The binder covered a largely helical surface near the N-terminus of an ANR family transcriptional regulator from Morganellaceae, where a strip of hydrophobic side chains ran alongside a few charged ones. Every structure and outcome described here came from computational prediction, and none was measured.

Target sequence: MSVWVTVTSISLFLLILQEFDMSFIHYATTASIAERKGLFIEAHRNWLDAIRFARKEVNRKWAEGRADFCLKSSGGHRVQVNRQAV

Starting minibinder, 67 residues: SEAEEDAGLTEADRAMMRIFRRMILRLLRRLGIPNSEREIRQNVRINHRLYKAYKRAVKSGDAAALQ

The two are predicted to dock like this:
Amino acid sequence: MSVWVTVTSISLFLLILQEFDMSFIHYATTASIAERKGLFIEAHRNWLDAIRFARKEVNRKWAEGRADFCLKSSGGHRVQVNRQAV
Amino acid sequence: SEAEEDAGLTEADRAMMRIFRRMILRLLRRLGIPNSEREIRQNVRINHRLYKAYKRAVKSGDAAALQ
């Protein structure tokens, strides 16, 4: 492994931590994967963590909407009226 | 080895590595640092490994703060 690649990678990592909300990205990514699998309870938990760590309001509002969707989807077994006719 | 590490990646790991790739390419372009495709892949892998270690360290600190 090149010393230059290693030095560059450490410097990039520090910049990434400074410029990007990595906690939000991590939890939102994990939540999105679970959501696509239909694992709505797991997705909901991860969207809640994403909300907690969101540094930008646009990200927080987005995650709040996804968390609400996943919560309702996890409880949909009791309310069939919520099913979409398509 | 790289192949052995790649075989152990979860779906979430692969998604995060794609995100790291986009961020790294954006930063390299801004900084004017040329990288070959091989070097970009290595940067992504190293950053993903550093992030997992960082996340473990933060989790340990959170556990200590629960008292």
């Amino acid at each position: 492994m090149s010393v230059w690649v290693t030095v560059t990678s450490i410097s990039l990592f520090l910049l990434i931590l400074q410029e990007f909300d990595m906690s939000f990205i991590h939890y939102a990514t994990t939540a999105s994967i679970a959501e696509r699998k239909g694992l709505f309870i797991e997705a909901h938990r991860n969207w809640l963590d994403a909300i907690r760590f969101a540094r930008k309001e646009v990200n927080r509002k987005w995650a709040e909407g996804r968390a609400d969707f996943c919560l309702k989807s996890s409880g949909g077994h009791r309310v069939q009226v919520n099913r979409q006719a398509v | 080895s790289e192949a052995e590490e790649d075989a152990g990646l979860t779906e979430a790991d692969r998604a995060m590595m794609r995100i790291f790739r986009r961020m790294i390419l954006r930063l390299l372009r801004r900084l004017g640092i040329p990288n070959s495709e091989r070097e970009i892949r290595q940067n992504v892998r190293i950053n993903h490994r550093l992030y997992k270690a960082y996340k473990r360290a933060v989790k340990s600190g959170d556990a200590a703060a629960l008292q």

In the starting model, the binder's second helix laid M16, I19, F20, M23, I24, L27 and L28 along the target between L12 and T29, flanked by salt bridges from E11 to target K37 and from R30 to target E19. The third helix covered target V5, S9, F13 and H26. Each trial mutated the parent, meaning the best binder up to that point.

Trial 1, A15I with L27A, was far inferior to the parent by the score. Binder A15 had only grazed target T29 and I33, whereas L27 had rested on target L12 and I16. The mutant could not be placed reliably. Loss of the leucine's hydrophobic packing was a plausible cause, though the two mutations were not separated.

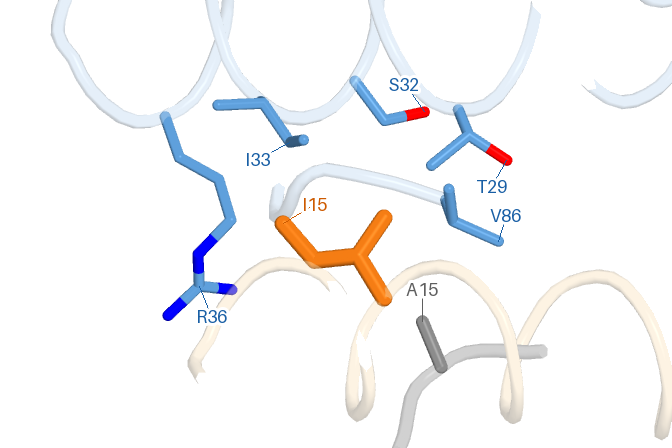
A15I with target T29, S32, I33 and R36, showing the old side chain in gray, the new one in orange and target residues in blue. These views use one predicted model apiece and draw its polar contacts as dashes; only those that persist from model to model count as bonds in the text.

Trial 2 combined A15L with E39L and scored as inferior. The binder shifted, leaving L15 brushing target R52 and breaking the salt bridge from E11 to target K37. L39 lay against target V5 as the glutamate had, so the added hydrophobicity there found no new partner.

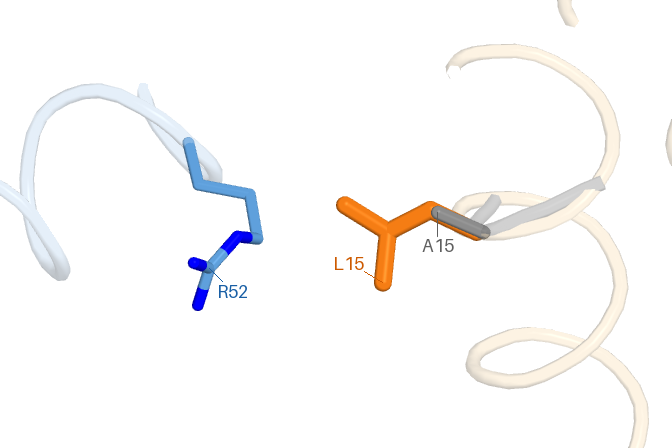
A15L beside target R52, with the old binder laid onto the new pose.

In trial 3, F20L and N43I gave a design superior by the score, which became the parent. Binder N43 had hydrogen-bonded to target S9; I43 instead packed against target T8 and S9. As the pose moved, binder position 20 left target I16 and M22 for the target's own F20. Nonpolar packing may have outweighed the lost hydrogen bonds, but neither mutation could be credited alone.

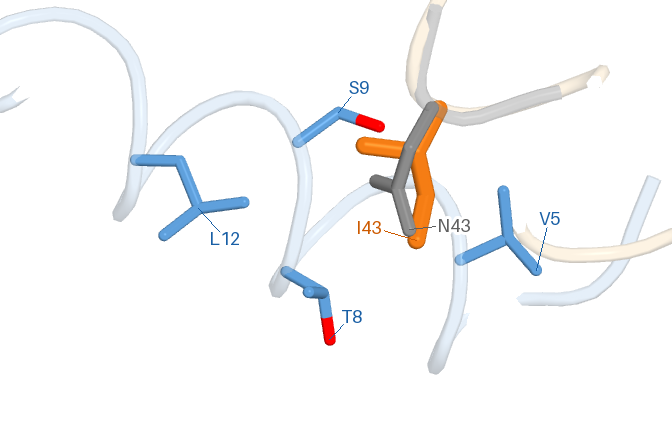
N43I among target V5, T8, S9 and L12, with the old binder overlaid on the new pose.

Trial 4 introduced N35F and N47P, and the score rated it far inferior. Binder N35, in a loop, had scarcely reached target W4, while N47 had hydrogen-bonded to the backbone of target S9. No dependable pose emerged. Proline cannot donate that bond and tends to break helices, making it the likelier culprit.

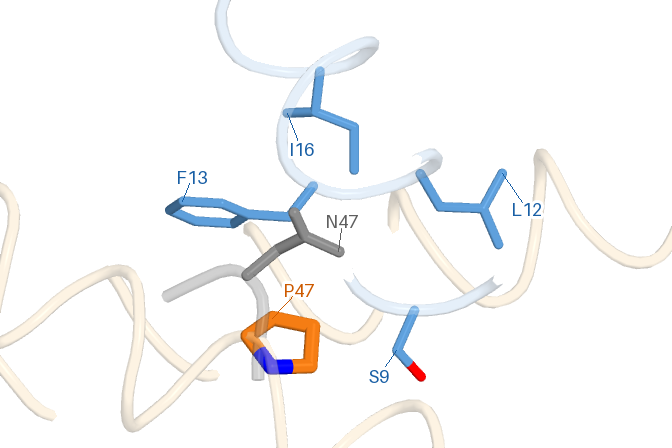
N47P with target S9, L12, F13 and I16.

R22K and R26K, in trial 5, scored about level with the parent and were not kept. Binder position 22 had no consistent partner with either side chain, and K26 preserved the salt bridge to target E19. Either positive residue apparently served.

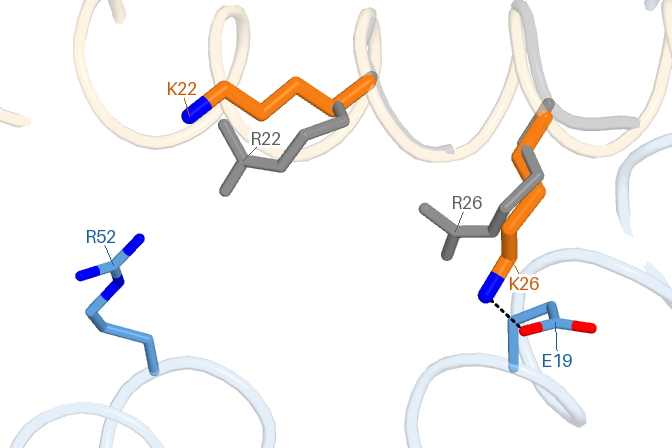
R26K and R22K with target E19 and R52.

Trial 6, pairing I43T with Y54F, was far inferior by the score. Threonine kept the contact with target S9 but lost T8. Phenylalanine, lacking the hydroxyl, gave up a hydrogen bond to target R55 and also came away from target F13 and L17. Either loss along the third helix could have mattered.

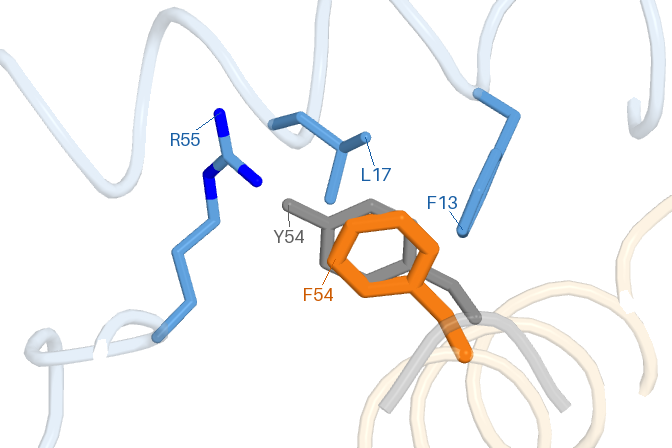
Y54F with target F13, L17 and R55.

Trial 7 made L27I and N35A, proved superior by the score and was carried forward. Binder L27 had touched target L12, L15, I16 and E19; I27 kept only L12 and L15. A35 stayed as marginal to target W4 as the asparagine. The binder resettled, bringing A15 onto target I33 and R18 into a hydrogen bond with target S32, so the gain may have come from overall placement.

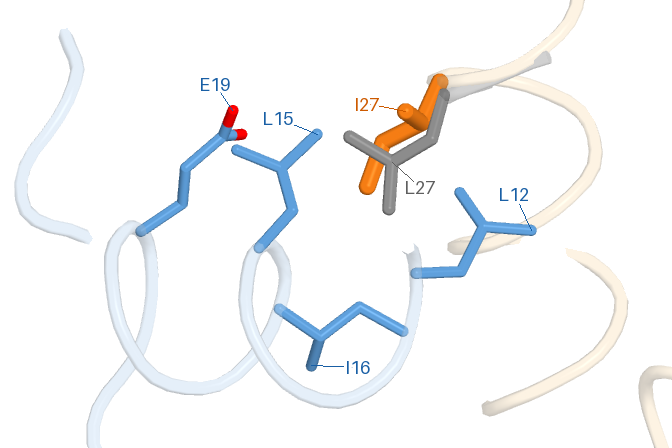
L27I with target L12, L15, I16 and E19, the old binder superimposed on the new pose.

With M16N and I19Y, trial 8 scored far inferior to the new parent. Binder M16 had rested on target I25, and I19 on target A28, S32 and W47. In a shifted pose, N16 made almost no contact and Y19 turned to target R52 and F53. The tyrosine's hydrogen bond to that arginine seemed a poor exchange for the original aliphatic packing.

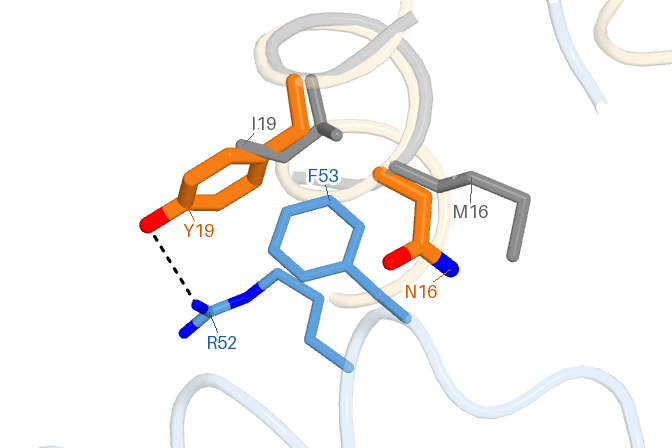
I19Y and M16N near target R52 and F53, with the old binder laid onto the new pose.

Trial 9, A15M plus I24T, was also far inferior by the score. M15 extended beyond alanine's contact with target I33 to reach T29, S32 and R36, but T24 only skimmed target L12, where isoleucine had packed. A smaller, polar residue facing that leucine may have been costly, although the added bulk at binder position 15 could not be excluded.

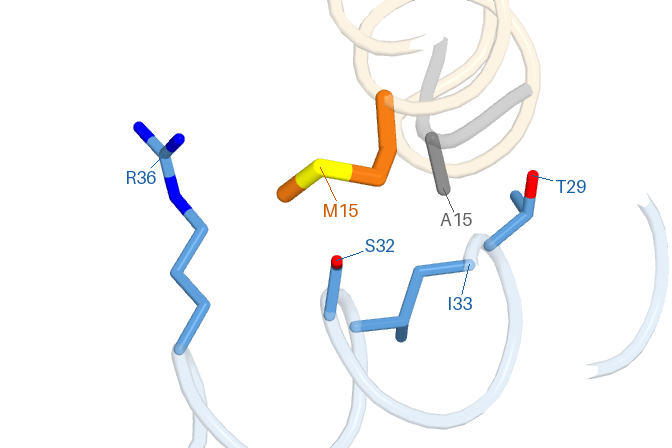
A15M with target T29, S32, I33 and R36.

The score placed trial 10, N47A with K59R, as inferior. Alanine removed the hydrogen bonds from binder N47 to the backbone of target S9 and F13, along with most of its packing on the latter. R59 added only a glancing contact with target Y27. The missing amide was the more likely explanation.

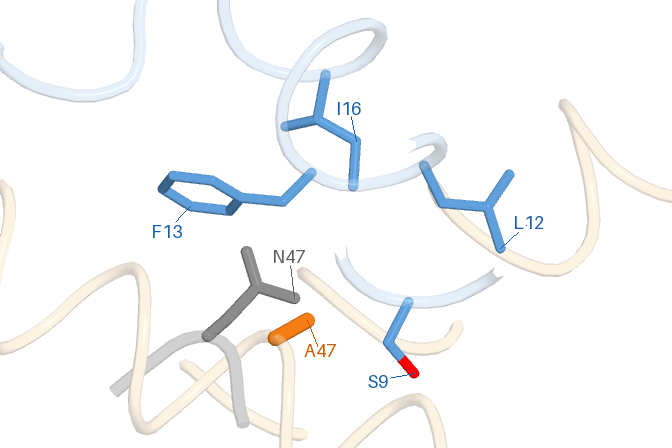
N47A with target S9, L12, F13 and I16.

L28V, alone in trial 11, was far inferior by the score. Leucine had sat against target L12, which the shorter valine hardly reached, and the pose shifted. Reduced reach could have contributed, as could valine's branching close to the backbone, which suits a helix less well.

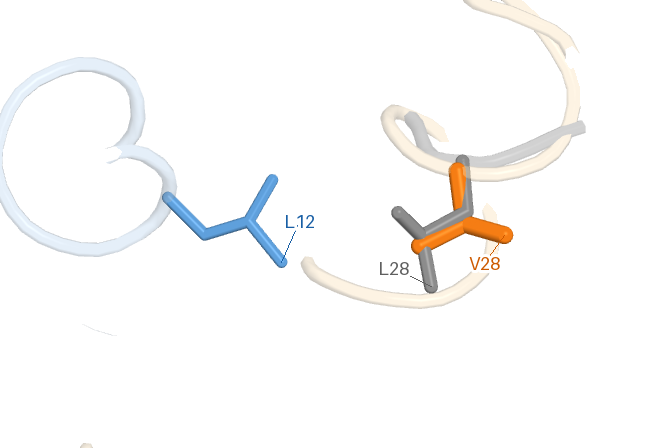
L28V beside target L12, with the old binder overlaid on the new pose.

Trial 12 tested K55M, which was superior by the score and joined the parent. The lysine had touched target M22; methionine lay across target S23, H26 and Y27. A flexible, uncharged side chain probably suited those rings better. Elsewhere, binder E11 regained its salt bridge to target K37, and R18 no longer sat close to the like charge of target R36.

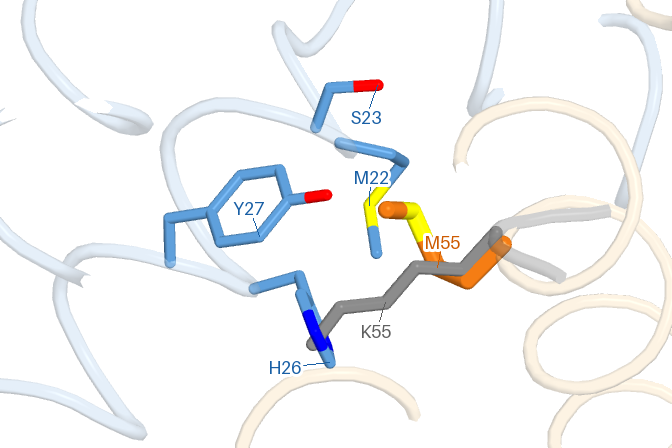
K55M with target M22, S23, H26 and Y27, the old binder superimposed on the new pose.

In trial 13, L28Q and I43Y left the score essentially unchanged, and the parent stayed. Q28 lost hold of target L12, while Y43 traded isoleucine's contact with target W4 for V5, T8 and L12, retaining S9. Binder I24 also closed onto target L12. Covering that leucine from other positions may have offset the loss at position 28.

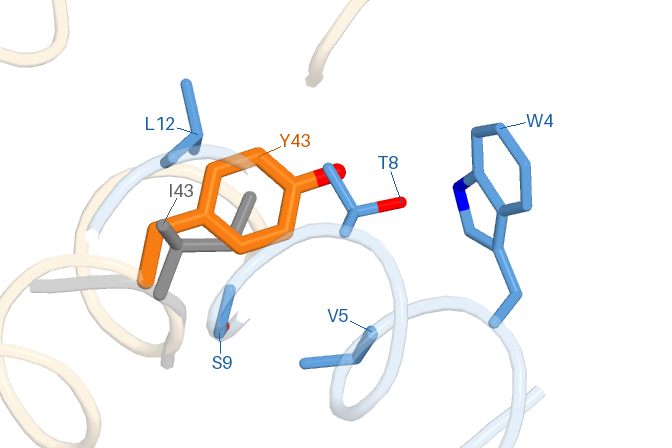
I43Y among target W4, V5, T8, S9 and L12.

Trial 14 carried only E39Q and came out far inferior by the score. Glutamine met target W4 and V5 just as glutamate had, so the local contacts did not explain the result. The binder did move, losing the distant salt bridge from E11 to target K37 and the packing of M16 against target I25.

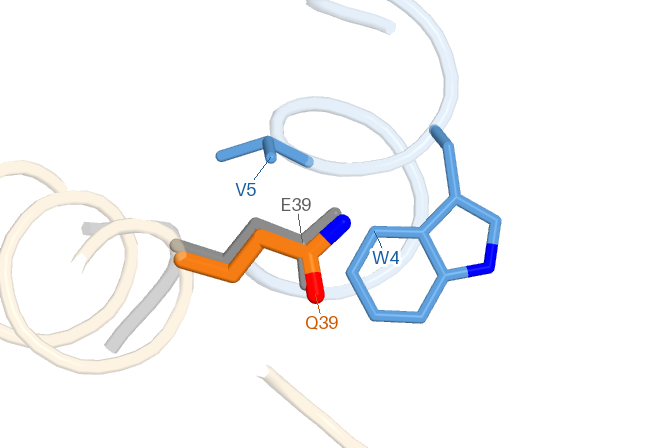
E39Q with target W4 and V5, the old binder laid onto the new pose.

A12Y made trial 15 inferior by the score. Alanine had only brushed target I33, whereas tyrosine hydrogen-bonded to target H26 and leaned on T29 and I33 as well. However, binder Y51 lost target F13 and binder E39 lost target V5, suggesting that the ring was accommodated at the third helix's expense.

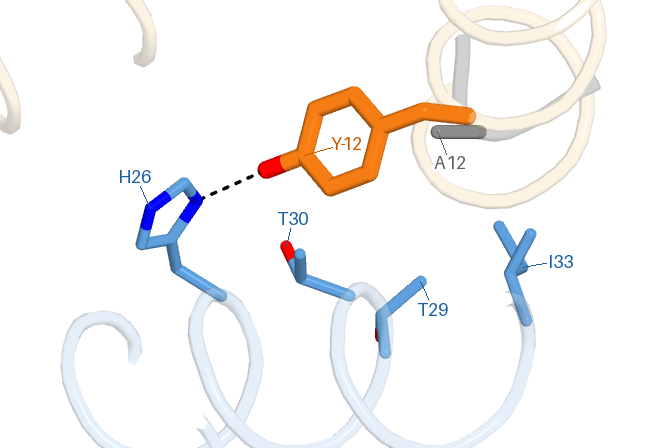
A12Y with target H26, T29, T30 and I33.

Trial 16, I27W, roughly tied with the parent on the score and was not adopted. Tryptophan retained isoleucine's contacts with target L12 and L15 and added a hydrogen bond to target E19. The site appeared to have room for a large ring without rewarding it.

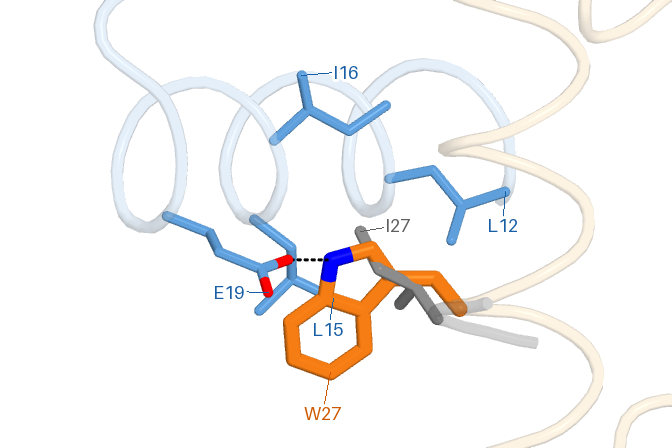
I27W with target L12, L15, I16 and E19.

Trial 17 joined E11D to I43F and likewise scored on a par with the parent, which was retained. The shorter D11 kept the salt bridge to target K37 but lost target R36 and I33. F43 added target V5, T8 and L12 to isoleucine's contacts. The mutations may have cancelled out, or each may have mattered little.

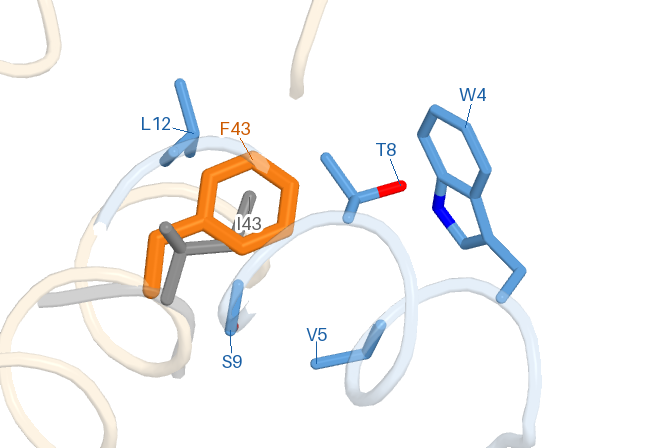
I43F among target W4, V5, T8, S9 and L12.

By the score, I24L with R26H in trial 18 was far inferior. L24 sat more closely on target L12 and I16 than isoleucine had. H26, however, met target V58 in place of arginine's salt bridge to target E19 and packing on target F20. Histidine is mostly neutral, so the lost charge pair was a reasonable suspect, though not an isolated one.

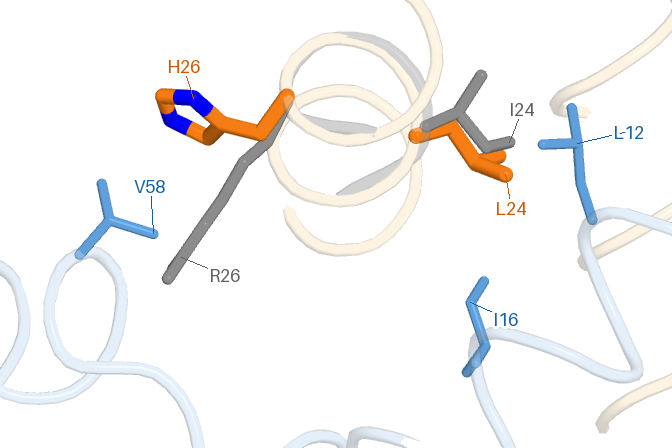
R26H and I24L with target L12, I16 and V58, the old binder overlaid on the new pose.

Trial 19, I46S with V58T, scored far inferior to the parent. Binder I46 had rested on target M1 and S9, and V58 on target F53. Serine merely grazed target T8, threonine found no stable partner, and the pose shifted. Making both sites polar probably loosened the third helix.

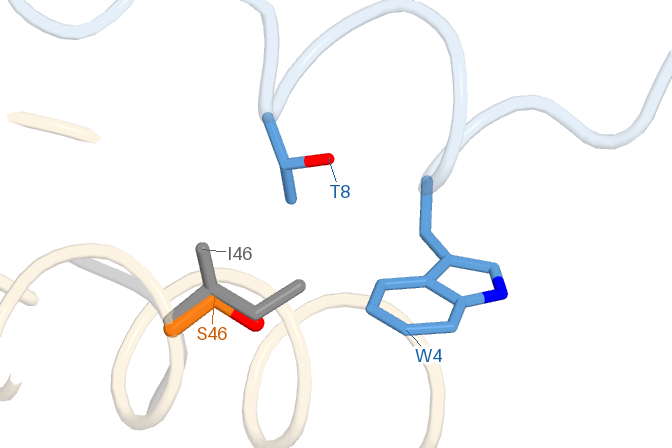
I46S near target W4 and T8, with the old binder laid onto the new pose.

The best design overall was that of trial 12, carrying F20L, L27I, N35A, N43I and K55M. It was far superior to the start by the score, and its interface was predicted with confidence.

Final sequence: SEAEEDAGLTEADRAMMRILRRMILRILRRLGIPASEREIRQIVRINHRLYKAYMRAVKSGDAAALQ

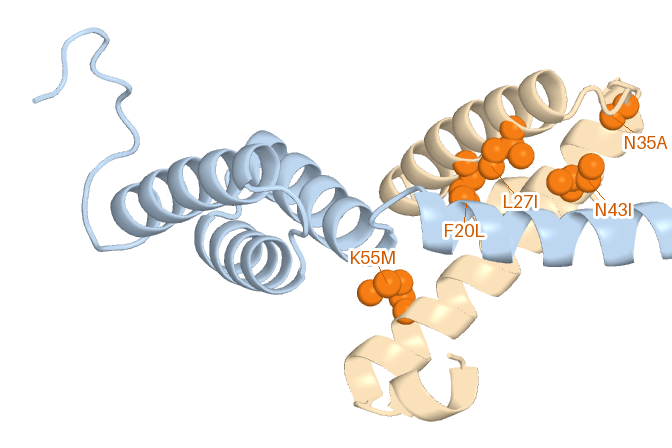
The final complex, with the target in pale blue, the binder in pale orange and side chains that differ from the start as orange spheres.

The predictions favored a binder that covered the target's hydrophobic strip with two helices. On the second helix, that meant nonpolar M16 and I19 at target I25, M23 at target I16, F20 and M22, and sizeable hydrophobic residues at positions 27 and 28 against target L12. On the third, it meant isoleucine or possibly an aromatic at 43, isoleucine at 46, L50, Y51 and Y54 around target F13, and methionine at 55 against target H26 and Y27, the only gain traced to a single mutation. The favored polar residues were N47 for the target backbone, glutamate at 39, an acid at 11 facing target K37, and positive charges at 26 and 30 facing target E19.

The predictions disfavored valine at binder position 28, glutamine at 39 and tyrosine at 12. Paired mutations argued, less directly, against enlarging A15, putting alanine at 27, replacing N47 with proline or alanine, and placing small polar residues at 16, 24, 43 or 46. Extra contacts from a larger side chain did not by themselves improve predicted binding.